Reading the interface between a designed minibinder and an LC3A-like protein

The target is a microtubule-associated protein 1A/1B light chain 3A-like protein from Panonychus citri, a relative of the LC3 proteins that work in autophagy. The sequence used may be one domain of it.

Target sequence: MDKQNFEFKRNLTFDERQKQSQSMRRLYSDKTPIIIEKYRSEKQLPIIDRNRYLVPQHLPCSKLVEIVRRRLTLHPSYALFLLAGGKSLVSNSKSVGQVAEQFRDPDGFLYIVYASQETFG

The site on the target combines three kinds of surface. Helices supply Q20, S23, M24, R26, L27 and I67; strands supply K31, R52, Y53, L54, V55 and P56; loops supply Y28, S29, D30 and R50. It therefore offers greasy patches beside several positive charges.

The binder is a 93-residue helical minibinder. Its helix 1 and the loop after it lie along the target's strand residues, while the loop before helix 4 meets target S29.

Starting sequence of the binder: SLLKGKISKKEFIEALAKRVEDYLEFVKVQILNKKETKEIVEKLEKLKEVLKTKDIEKIIKAREELVEVFKKQSGTENAVKELEELYERYKGQ

Modelled complex:
């Protein structure tokens, strides 16, 4: 069972989420709808300004990590990890599109959590 | 949403306005801010304002400008198709 209870999934039904991801793809066929939320037990990092994004499918995962760091306005001393399907994206050589092919939810969104520690489990 | 069959001027304006609002929402959620995104936003905002006038000739012109800007970007084929199909339903032979 997925231990993360995304606010996006709590606030919307599957059909509503699926309609949103389909509608987002109607504008840009080469981008991936993504949900980015704070890991449920994370206590040191701020809440991101929004949780729903369109991300170029060719964007390297390393660049996504950098962009999220900037959106959180983190001091350089803070560690930041992004995870999809329980696997870290920090040292991942794949693009966002490749990660989505592997871990995309049936509702059409790729779900990502961020944390100050790499989570195991 | 896709509309089937011919539509009136009022229906065209209302459907186009709804589509413009959807596109504006989704342009805002892009994680990267590109030069081309600014041009699309400019044309969307122009069309949004022109739609308020209900002036069909100006609306058609602003729609064409938006379509041309979409065509300059990769990955916008579905948006272009949707806008052209909506227009053809209004213009309808």
């Amino acid at each position: 069972m997925d231990k993360q209870n995304f606010e996006f999934k709590r606030n919307l039904t599957f059909d509503e989420r699926q309609k949103q991801s389909q509608s987002m793809r109607r504008l840009y066929s080469d981008k991936t709808p993504i949900i980015i939320e704070k890991y449920r037990s994370e206590k040191q990092l701020p809440i991101i300004d929004r949780n729903r994004y369109l991300v170029p499918q060719h964007l390297p995962c390393s660049k996504l990590v950098e962009i999220v760091r900037r959106r959180l306005t983190l001091h350089p001393s803070y560690a930041l990890f992004l995870l999809a399907g329980g696997k870290s994206l920090v040292s991942n050589s794949k693009s966002v599109g490749q990660v989505a092919e592997q871990f995309r939810d049936p509702d059409g969104f790729l779900y990502i959590v961020y944390a100050s520690q790499e989570t195991f489990g | 949403s896709l509309l089937k069959g011919k539509i009136s001027k009022k229906e065209f304006i209302e459907a186009l306005a709804k589509r413009v609002e959807d596109y504006l929402e989704f342009v805002k959620v892009q994680i990267l801010n590109k030069k081309e995104t600014k041009e699309i936003v400019e044309k969307l905002e122009k069309l949004k304002e022109v739609l308020k006038t209900k002036d069909i000739e100006k609306i058609i012109k602003a729609r064409e400008e938006l379509v041309e800007v979409f065509k300059k970007q990769s990955g916008t084929e579905n948006a272009v198709k949707e806008l052209e199909e909506l227009y053809e339903r209004y213009k309808g032979q």

Every pose and every binding effect described here is computed, not measured. Each mutant is compared with the parent sequence, meaning the best design so far.

What happens when the binder takes R to Q at position 19 in helix 1 and F to P at position 70 in helix 3? This mutant is predicted to bind about as tightly as the parent sequence, which stays in place. R19 sits near target R26, a like charge, and F70 packs against target L27; neither replacement keeps a steady contact. Relief of the repulsion may offset the lost greasy contact, but the pair cannot show this.

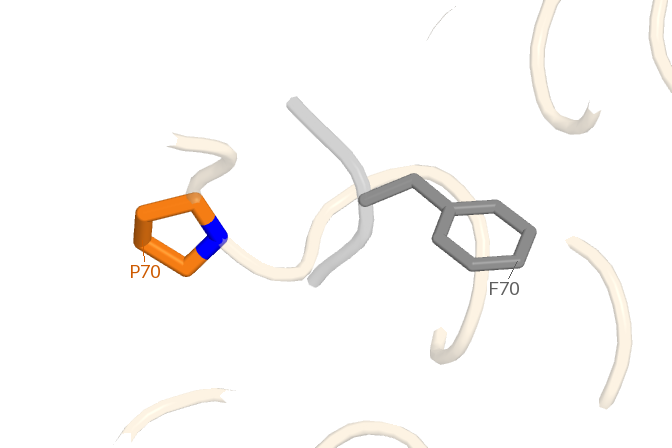
F to P at position 70, with the parent binder laid onto the mutant's pose and no target residue close enough to draw; the old side chain is gray and the new one orange. Only one of the repeated predictions is pictured each time, with dashes for its possible hydrogen bonds; the text goes by what most predictions agree on, which may be fewer bonds.

How does the starting design respond to I to R at position 31 and G to S at position 75, both in loops? The mutant is predicted to bind far more weakly, so the parent sequence is kept. I31 nestles against target Y53, V55 and I67 and pairs backbone to backbone with L54, while G75 makes backbone hydrogen bonds with target S29. The mutant yields no pose reliable enough to read. A charged side chain probably suits that nonpolar pocket badly, though S75 may share the blame.

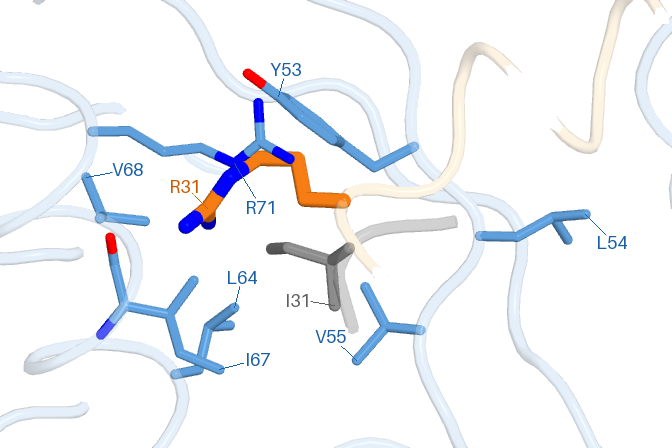
I to R at position 31, laid onto the earlier design's pose, near target Y53, L54, V55 and I67.

Can helix 1 accept Y to F at position 23, E to F at position 25 and F to Y at position 26 together? The mutant is predicted to bind more weakly, and the parent sequence remains. F23 only grazes target L27, where Y23 packed. Y26 still covers target S23 and M24. F25 rests on target R52 but cannot form the salt bridge that E25 made, and losing that charge pairing is a likely part of the cost.

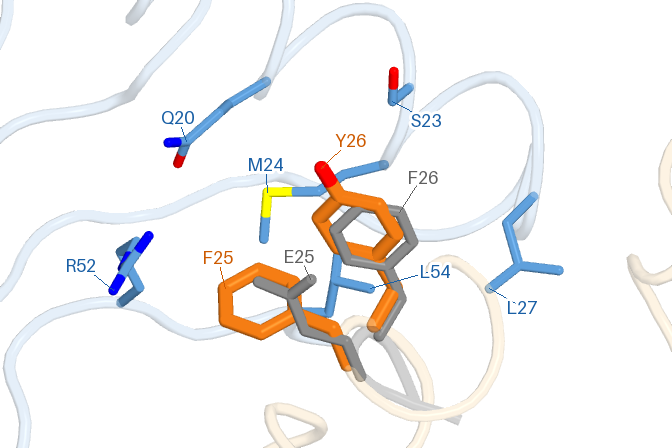
F to Y at position 26 and E to F at position 25, near target S23, M24, L27 and R52.

What do two leucines do, Y to L at position 23 in helix 1 and Q to L at position 30 in the following loop? They leave a mutant predicted to bind more weakly, and it is not carried forward. L30 gives up hydrogen bonds to target Y28 and K31, packing on Y28 and L54 instead. L23 merely brushes target L27, and the binder's F70 loses its own contact there. The looser hold on L27 may explain some of the drop.

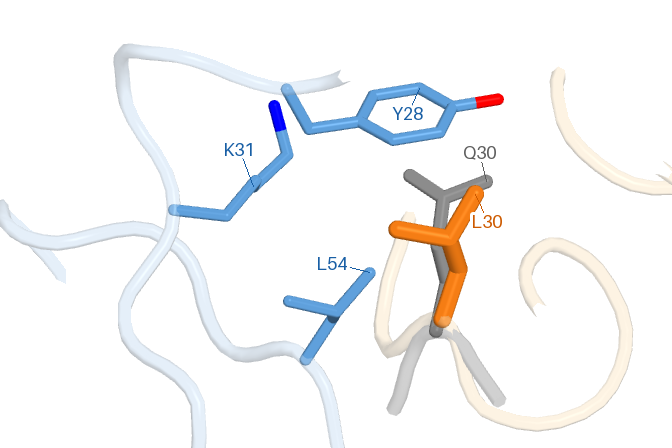
Q to L at position 30, near target Y28, K31 and L54.

Suppose V becomes I at position 29 in helix 1, and E becomes D at position 82 in helix 4. How does the mutant fare? It is predicted to bind far more tightly and becomes the new parent sequence. V29 packs on target Y53 and L54; I29 keeps both, adds R50 and R52, and preserves the backbone pairing with L54. D82 retains E82's salt bridge with target R26. The larger greasy side chain at 29 is a plausible source of the gain, but the two mutations are not separated.

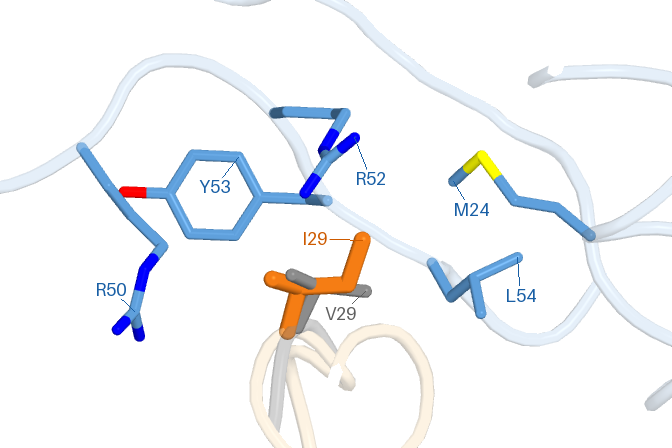
V to I at position 29, near target R50, R52, Y53 and L54.

Now take the new parent sequence and apply F to L at position 26 and Q to N at position 30. What follows? The mutant is predicted to bind far more weakly, so it is set aside. L26 touches the same target residues as F26: S23, M24 and L27. N30 loses the hydrogen bonds to target Y28 and K31, keeping only packing on K31. Loss of the aromatic ring at 26 may matter, although the contacts there do not reveal it.

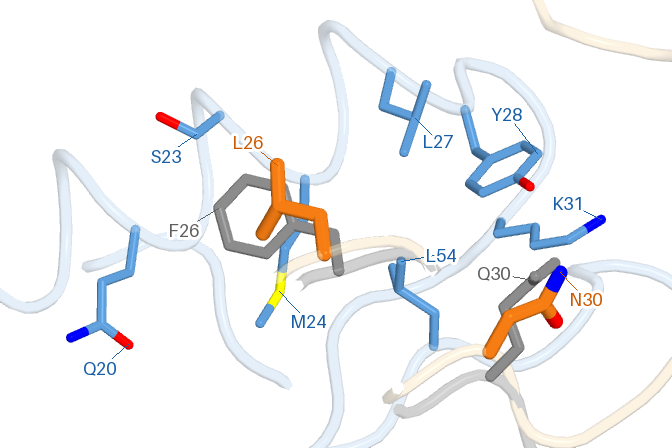
F to L at position 26 and Q to N at position 30, near target S23, M24, L27, Y28 and K31.

Does R at position 31 behave differently when K to R at position 28 accompanies the I to R mutation? Computation expects far weaker binding from this mutant too, and the parent sequence stands. K28 makes only slight contact with target R50, and its replacement keeps the positive charge. I31 has much more to lose: packing on target Y53, V55 and I67, plus backbone pairing with L54. No dependable pose emerges, but a charge entering this greasy pocket is again the likelier problem.

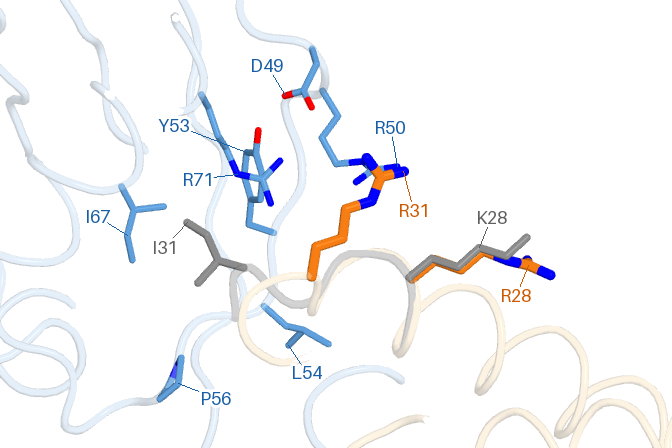
I to R at position 31 and K to R at position 28, laid onto the earlier design's pose, near target R50, Y53, L54 and I67.

What if D becomes A at position 22 in helix 1 while G becomes M at position 75 in the loop before helix 4? The mutant is predicted to bind far more weakly and is dropped. D22 had only a faint touch on target S23, which A22 loses. M75 packs on target D30 but loses both backbone hydrogen bonds to S29, and the binder's A79 loses its backbone bond to target R26. A bulky side chain at 75 probably disturbs this close backbone approach.

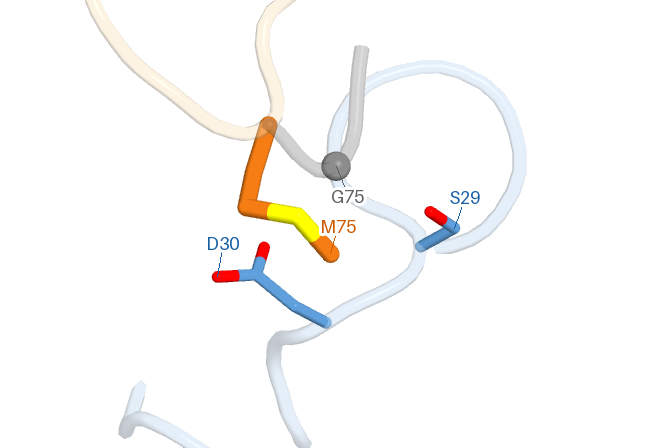
G to M at position 75, near target S29 and D30.

Consider I to V at position 29, Q to F at position 30 and E to P at position 77 near the start of helix 4. What is the result? Predicted binding is far weaker, and the parent sequence is retained. I29 had packed on target R50, R52, Y53 and L54, Q30 had bonded to Y28 and K31, and E77 had lightly touched S29. The new pose is too uncertain to interpret. Since the starting design carried V29 in a clear pose, F30 or P77 is more suspect; proline can strain a helix.

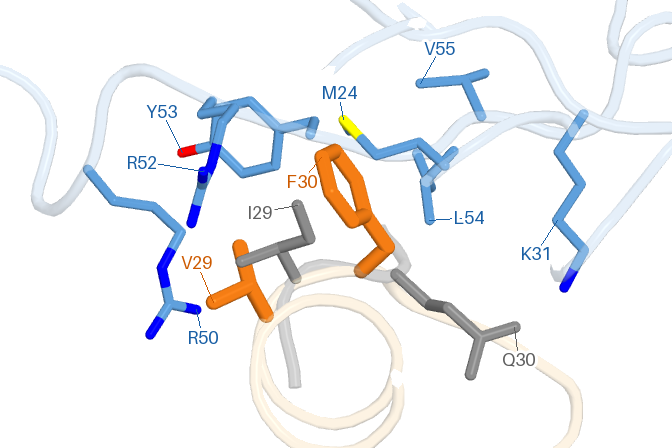
Q to F at position 30 and I to V at position 29, laid onto the earlier design's pose, near target K31, R52, Y53 and L54.

In helix 4, how do E to K at position 77 and D to E at position 82 work together? The mutant is predicted to bind more weakly, leaving the parent sequence unchanged. E82 preserves both the packing and the salt bridge with target R26, so its contacts do not explain the loss. K77 drops E77's light touch on target S29. Its reversed charge may be unwelcome near R26, but helix 1 also shifts, with I29 losing target Y53.

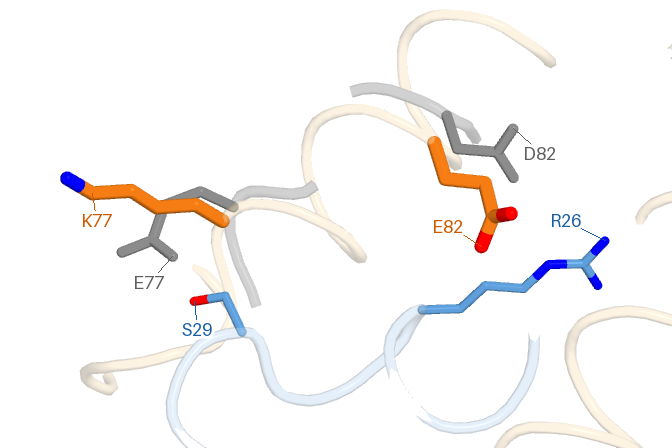
D to E at position 82 and E to K at position 77, near target R26 and S29.

What changes with F to Y at position 26 and Q to I at position 30? Very little overall: the mutant is predicted to bind about as tightly as the parent sequence, which is kept. Y26 still packs on target S23, M24 and L27. I30 exchanges hydrogen bonds to target Y28 and K31 for packing on Y28, K31 and L54. D82 loses its salt bridge with target R26, while Q73 gains a hydrogen bond to Y28. These gains and losses may roughly cancel.

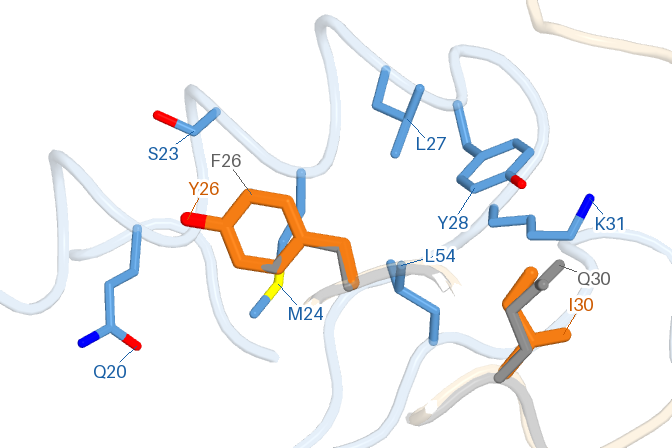
F to Y at position 26 and Q to I at position 30, near target S23, M24, L27, Y28, K31 and L54.

Is I at position 30 compatible with T to F at position 76, in the loop leading to helix 4? This mutant is predicted to bind far more weakly, and the parent sequence continues. Q30 had bonded to target Y28 and K31, and T76 had packed on Y28, but the mutant has no trustworthy pose. Because I30 was tolerated alongside Y26, the bulky ring at 76 draws suspicion, without proof.

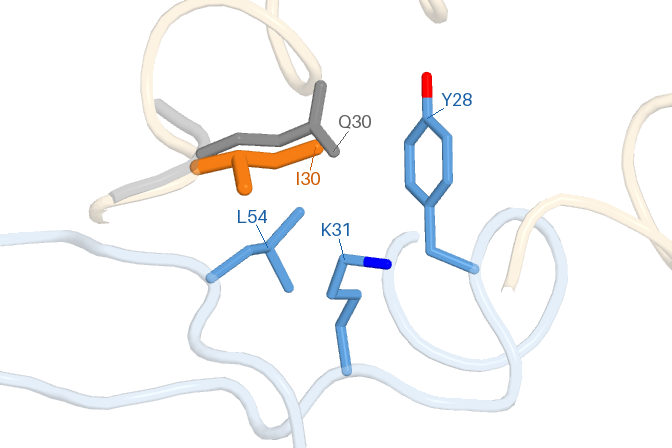
Q to I at position 30, near target Y28, K31 and L54.

What becomes of the binder with F to L at position 26 and I to T at position 31? It is predicted to bind far more weakly, so neither mutation is adopted. F26 covers target S23, M24 and L27; I31 fills the patch formed by Y53, V55 and I67. Neither replacement can be placed with confidence. T is smaller and more polar than I, which probably suits the greasy patch less, but L26 may contribute.

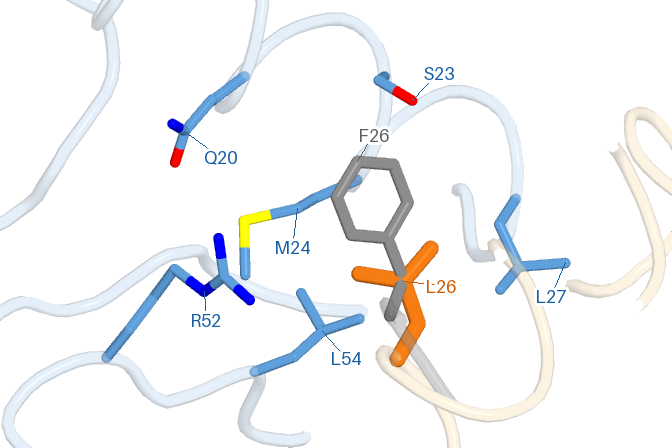
F to L at position 26, near target S23, M24 and L27.

How does F to Y at position 26 fare when paired with D to E at position 22? The mutant is predicted to bind more tightly and becomes the parent sequence. E22 keeps its negative charge and its faint touch on target S23. Y26 holds S23 and M24 but releases L27. Elsewhere, I29 reaches target M24 and Q73 bonds to Y28, while D82 loses R26 altogether. The new contacts may outweigh that lost salt bridge; which mutation matters more is unknown.

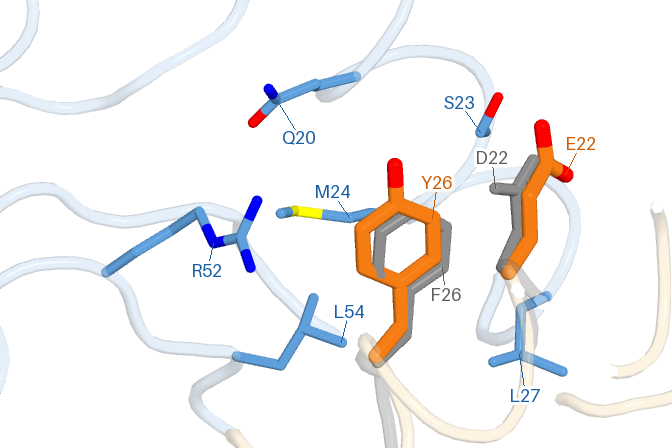
F to Y at position 26 and D to E at position 22, near target S23, M24 and L27.

Could larger or more polar rings help, with E to W at position 25 and F to Y at position 70? The prediction is far weaker binding, and the parent sequence holds. W25 still packs on target R52 but loses E25's salt bridge. Y70 leaves target L27 and just grazes Y28. As with F25 earlier, removing the negative charge beside R52 is a probable cost, although the change at 70 is mixed in.

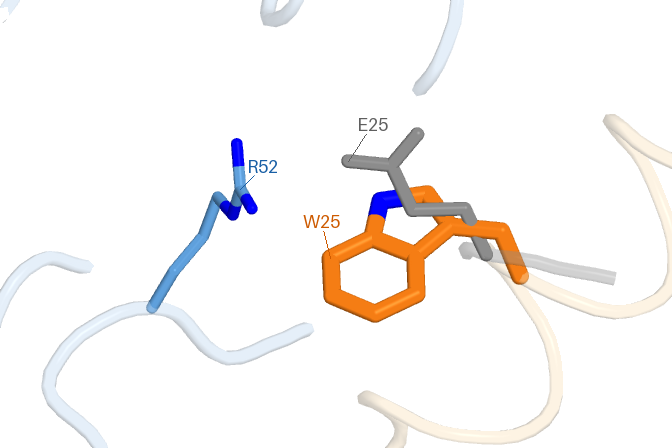
E to W at position 25, near target R52.

What if helix 1 takes Y to L at position 26 and I to M at position 29, while helix 4 takes E to D at position 77? The mutant is predicted to bind far more weakly and goes no further. L26 packs on target S23, M24 and L27. M29 keeps M24, R52 and the backbone pairing with L54, but loses packing on R50, Y53 and L54. D77 makes no lasting contact. The more flexible M probably fills this surface less well than I.

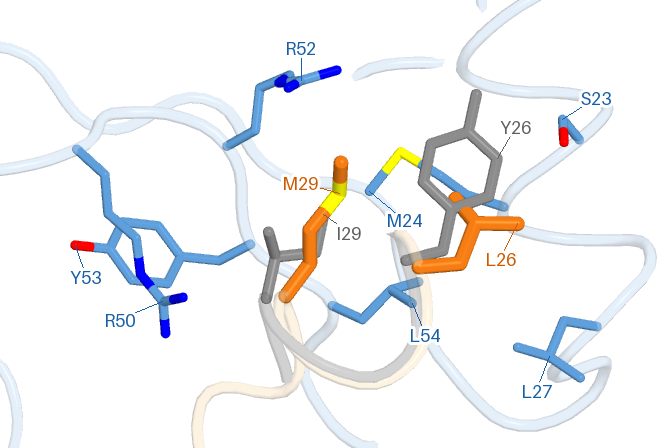
I to M at position 29 and Y to L at position 26, near target S23, M24, R50, R52, Y53 and L54.

Next come Q to A at position 30, V to L at position 41 in helix 2 and E to R at position 88 in helix 4. Where does that leave the binder? It is predicted to bind more tightly, and the mutant becomes the parent sequence. A30 loses Q30's hydrogen bonds to target Y28 and K31 but packs on L54. Positions 41 and 88 touch nothing on the target before or after. A small nonpolar residue is compatible with L54, yet the contacts do not fully explain the gain.

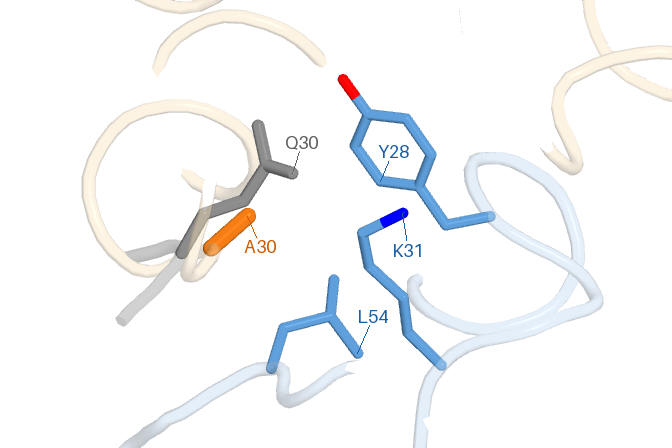
Q to A at position 30, near target Y28, K31 and L54.

How much depends on Y to M at position 23 and E to F at position 77? Together they give a mutant predicted to bind about as tightly as the parent sequence, which is not replaced. M23 still packs on target L27, as Y23 did. F77 loses the slight touch on S29. Keeping a sizeable greasy contact on L27 may be what lets position 23 change.

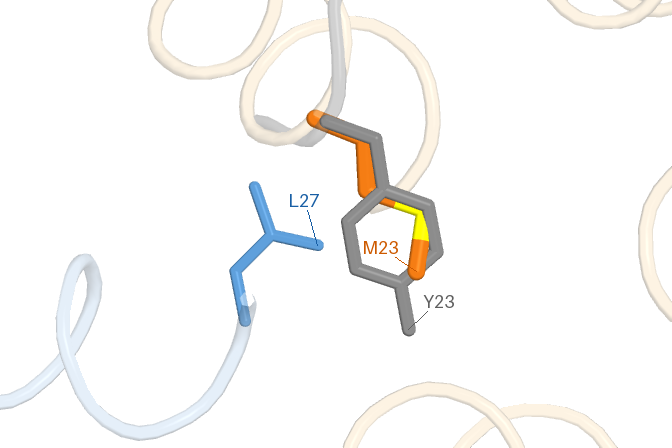
Y to M at position 23, near target L27.

Finally, what do A to E at position 30 and G to V at position 75 do? The mutant is predicted to bind far more weakly, and the parent sequence stays. E30 gains a salt bridge with target K31 but gives up L54. V75 packs on target Y28 and D30 while losing both backbone hydrogen bonds to S29. The new charge pairing apparently cannot repay the damage, and the lost pairing at 75 is a likely part of it.

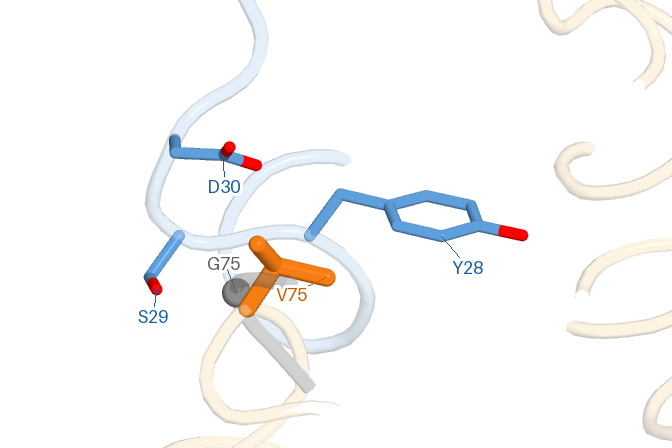
G to V at position 75, near target Y28, S29 and D30.

The best design overall is the parent sequence that carries A30. It differs from the start by E22, Y26, I29, A30, L41, D82 and R88, and is predicted to bind far more tightly.

Final sequence of the binder: SLLKGKISKKEFIEALAKRVEEYLEYVKIAILNKKETKEILEKLEKLKEVLKTKDIEKIIKAREELVEVFKKQSGTENAVKDLEELYRRYKGQ

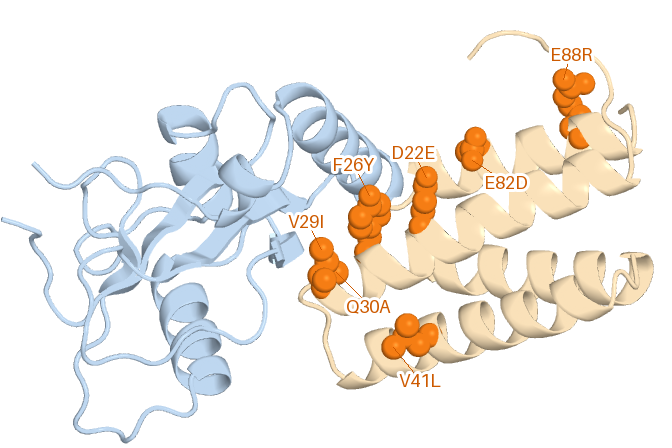
The whole final complex, with the target pale blue, the binder pale orange and the side chains that differ from the start shown as orange spheres.

What does this target want from a binder? The predictions favor a greasy, well-filled contact along its strand residues. At position 29, I looks better than V or M, lying against target R52 and Y53 while its backbone pairs with L54. At position 31, I should stay: it fills the patch of V55, P56 and I67, and every mutant with R or T there fares far worse.

Position 26 favors an aromatic residue over target S23 and M24. Y appears in a better design, whereas all three mutants with L fall far behind, always with other mutations present. Position 25 wants a negative charge for target R52, since F and W keep the packing but lose the salt bridge. Position 23 needs a firm hold on target L27, which Y and M provide and F and L do not.

Position 75 is best left as G, because S, M and V all accompany large predicted losses, and the readable poses lose the backbone bonds to target S29. Position 30 is harder to read: A belongs to the best design, I gives mixed results, and hydrogen bonds to target Y28 and K31 seem dispensable. The salt bridge from position 82 to target R26 also seems dispensable, as it is absent from the final interface.

The things to avoid are charge in the greasy patch, side chains at position 75 and the loss of negative charge beside R52. Most mutations were tested in company, so these are leanings, not proofs.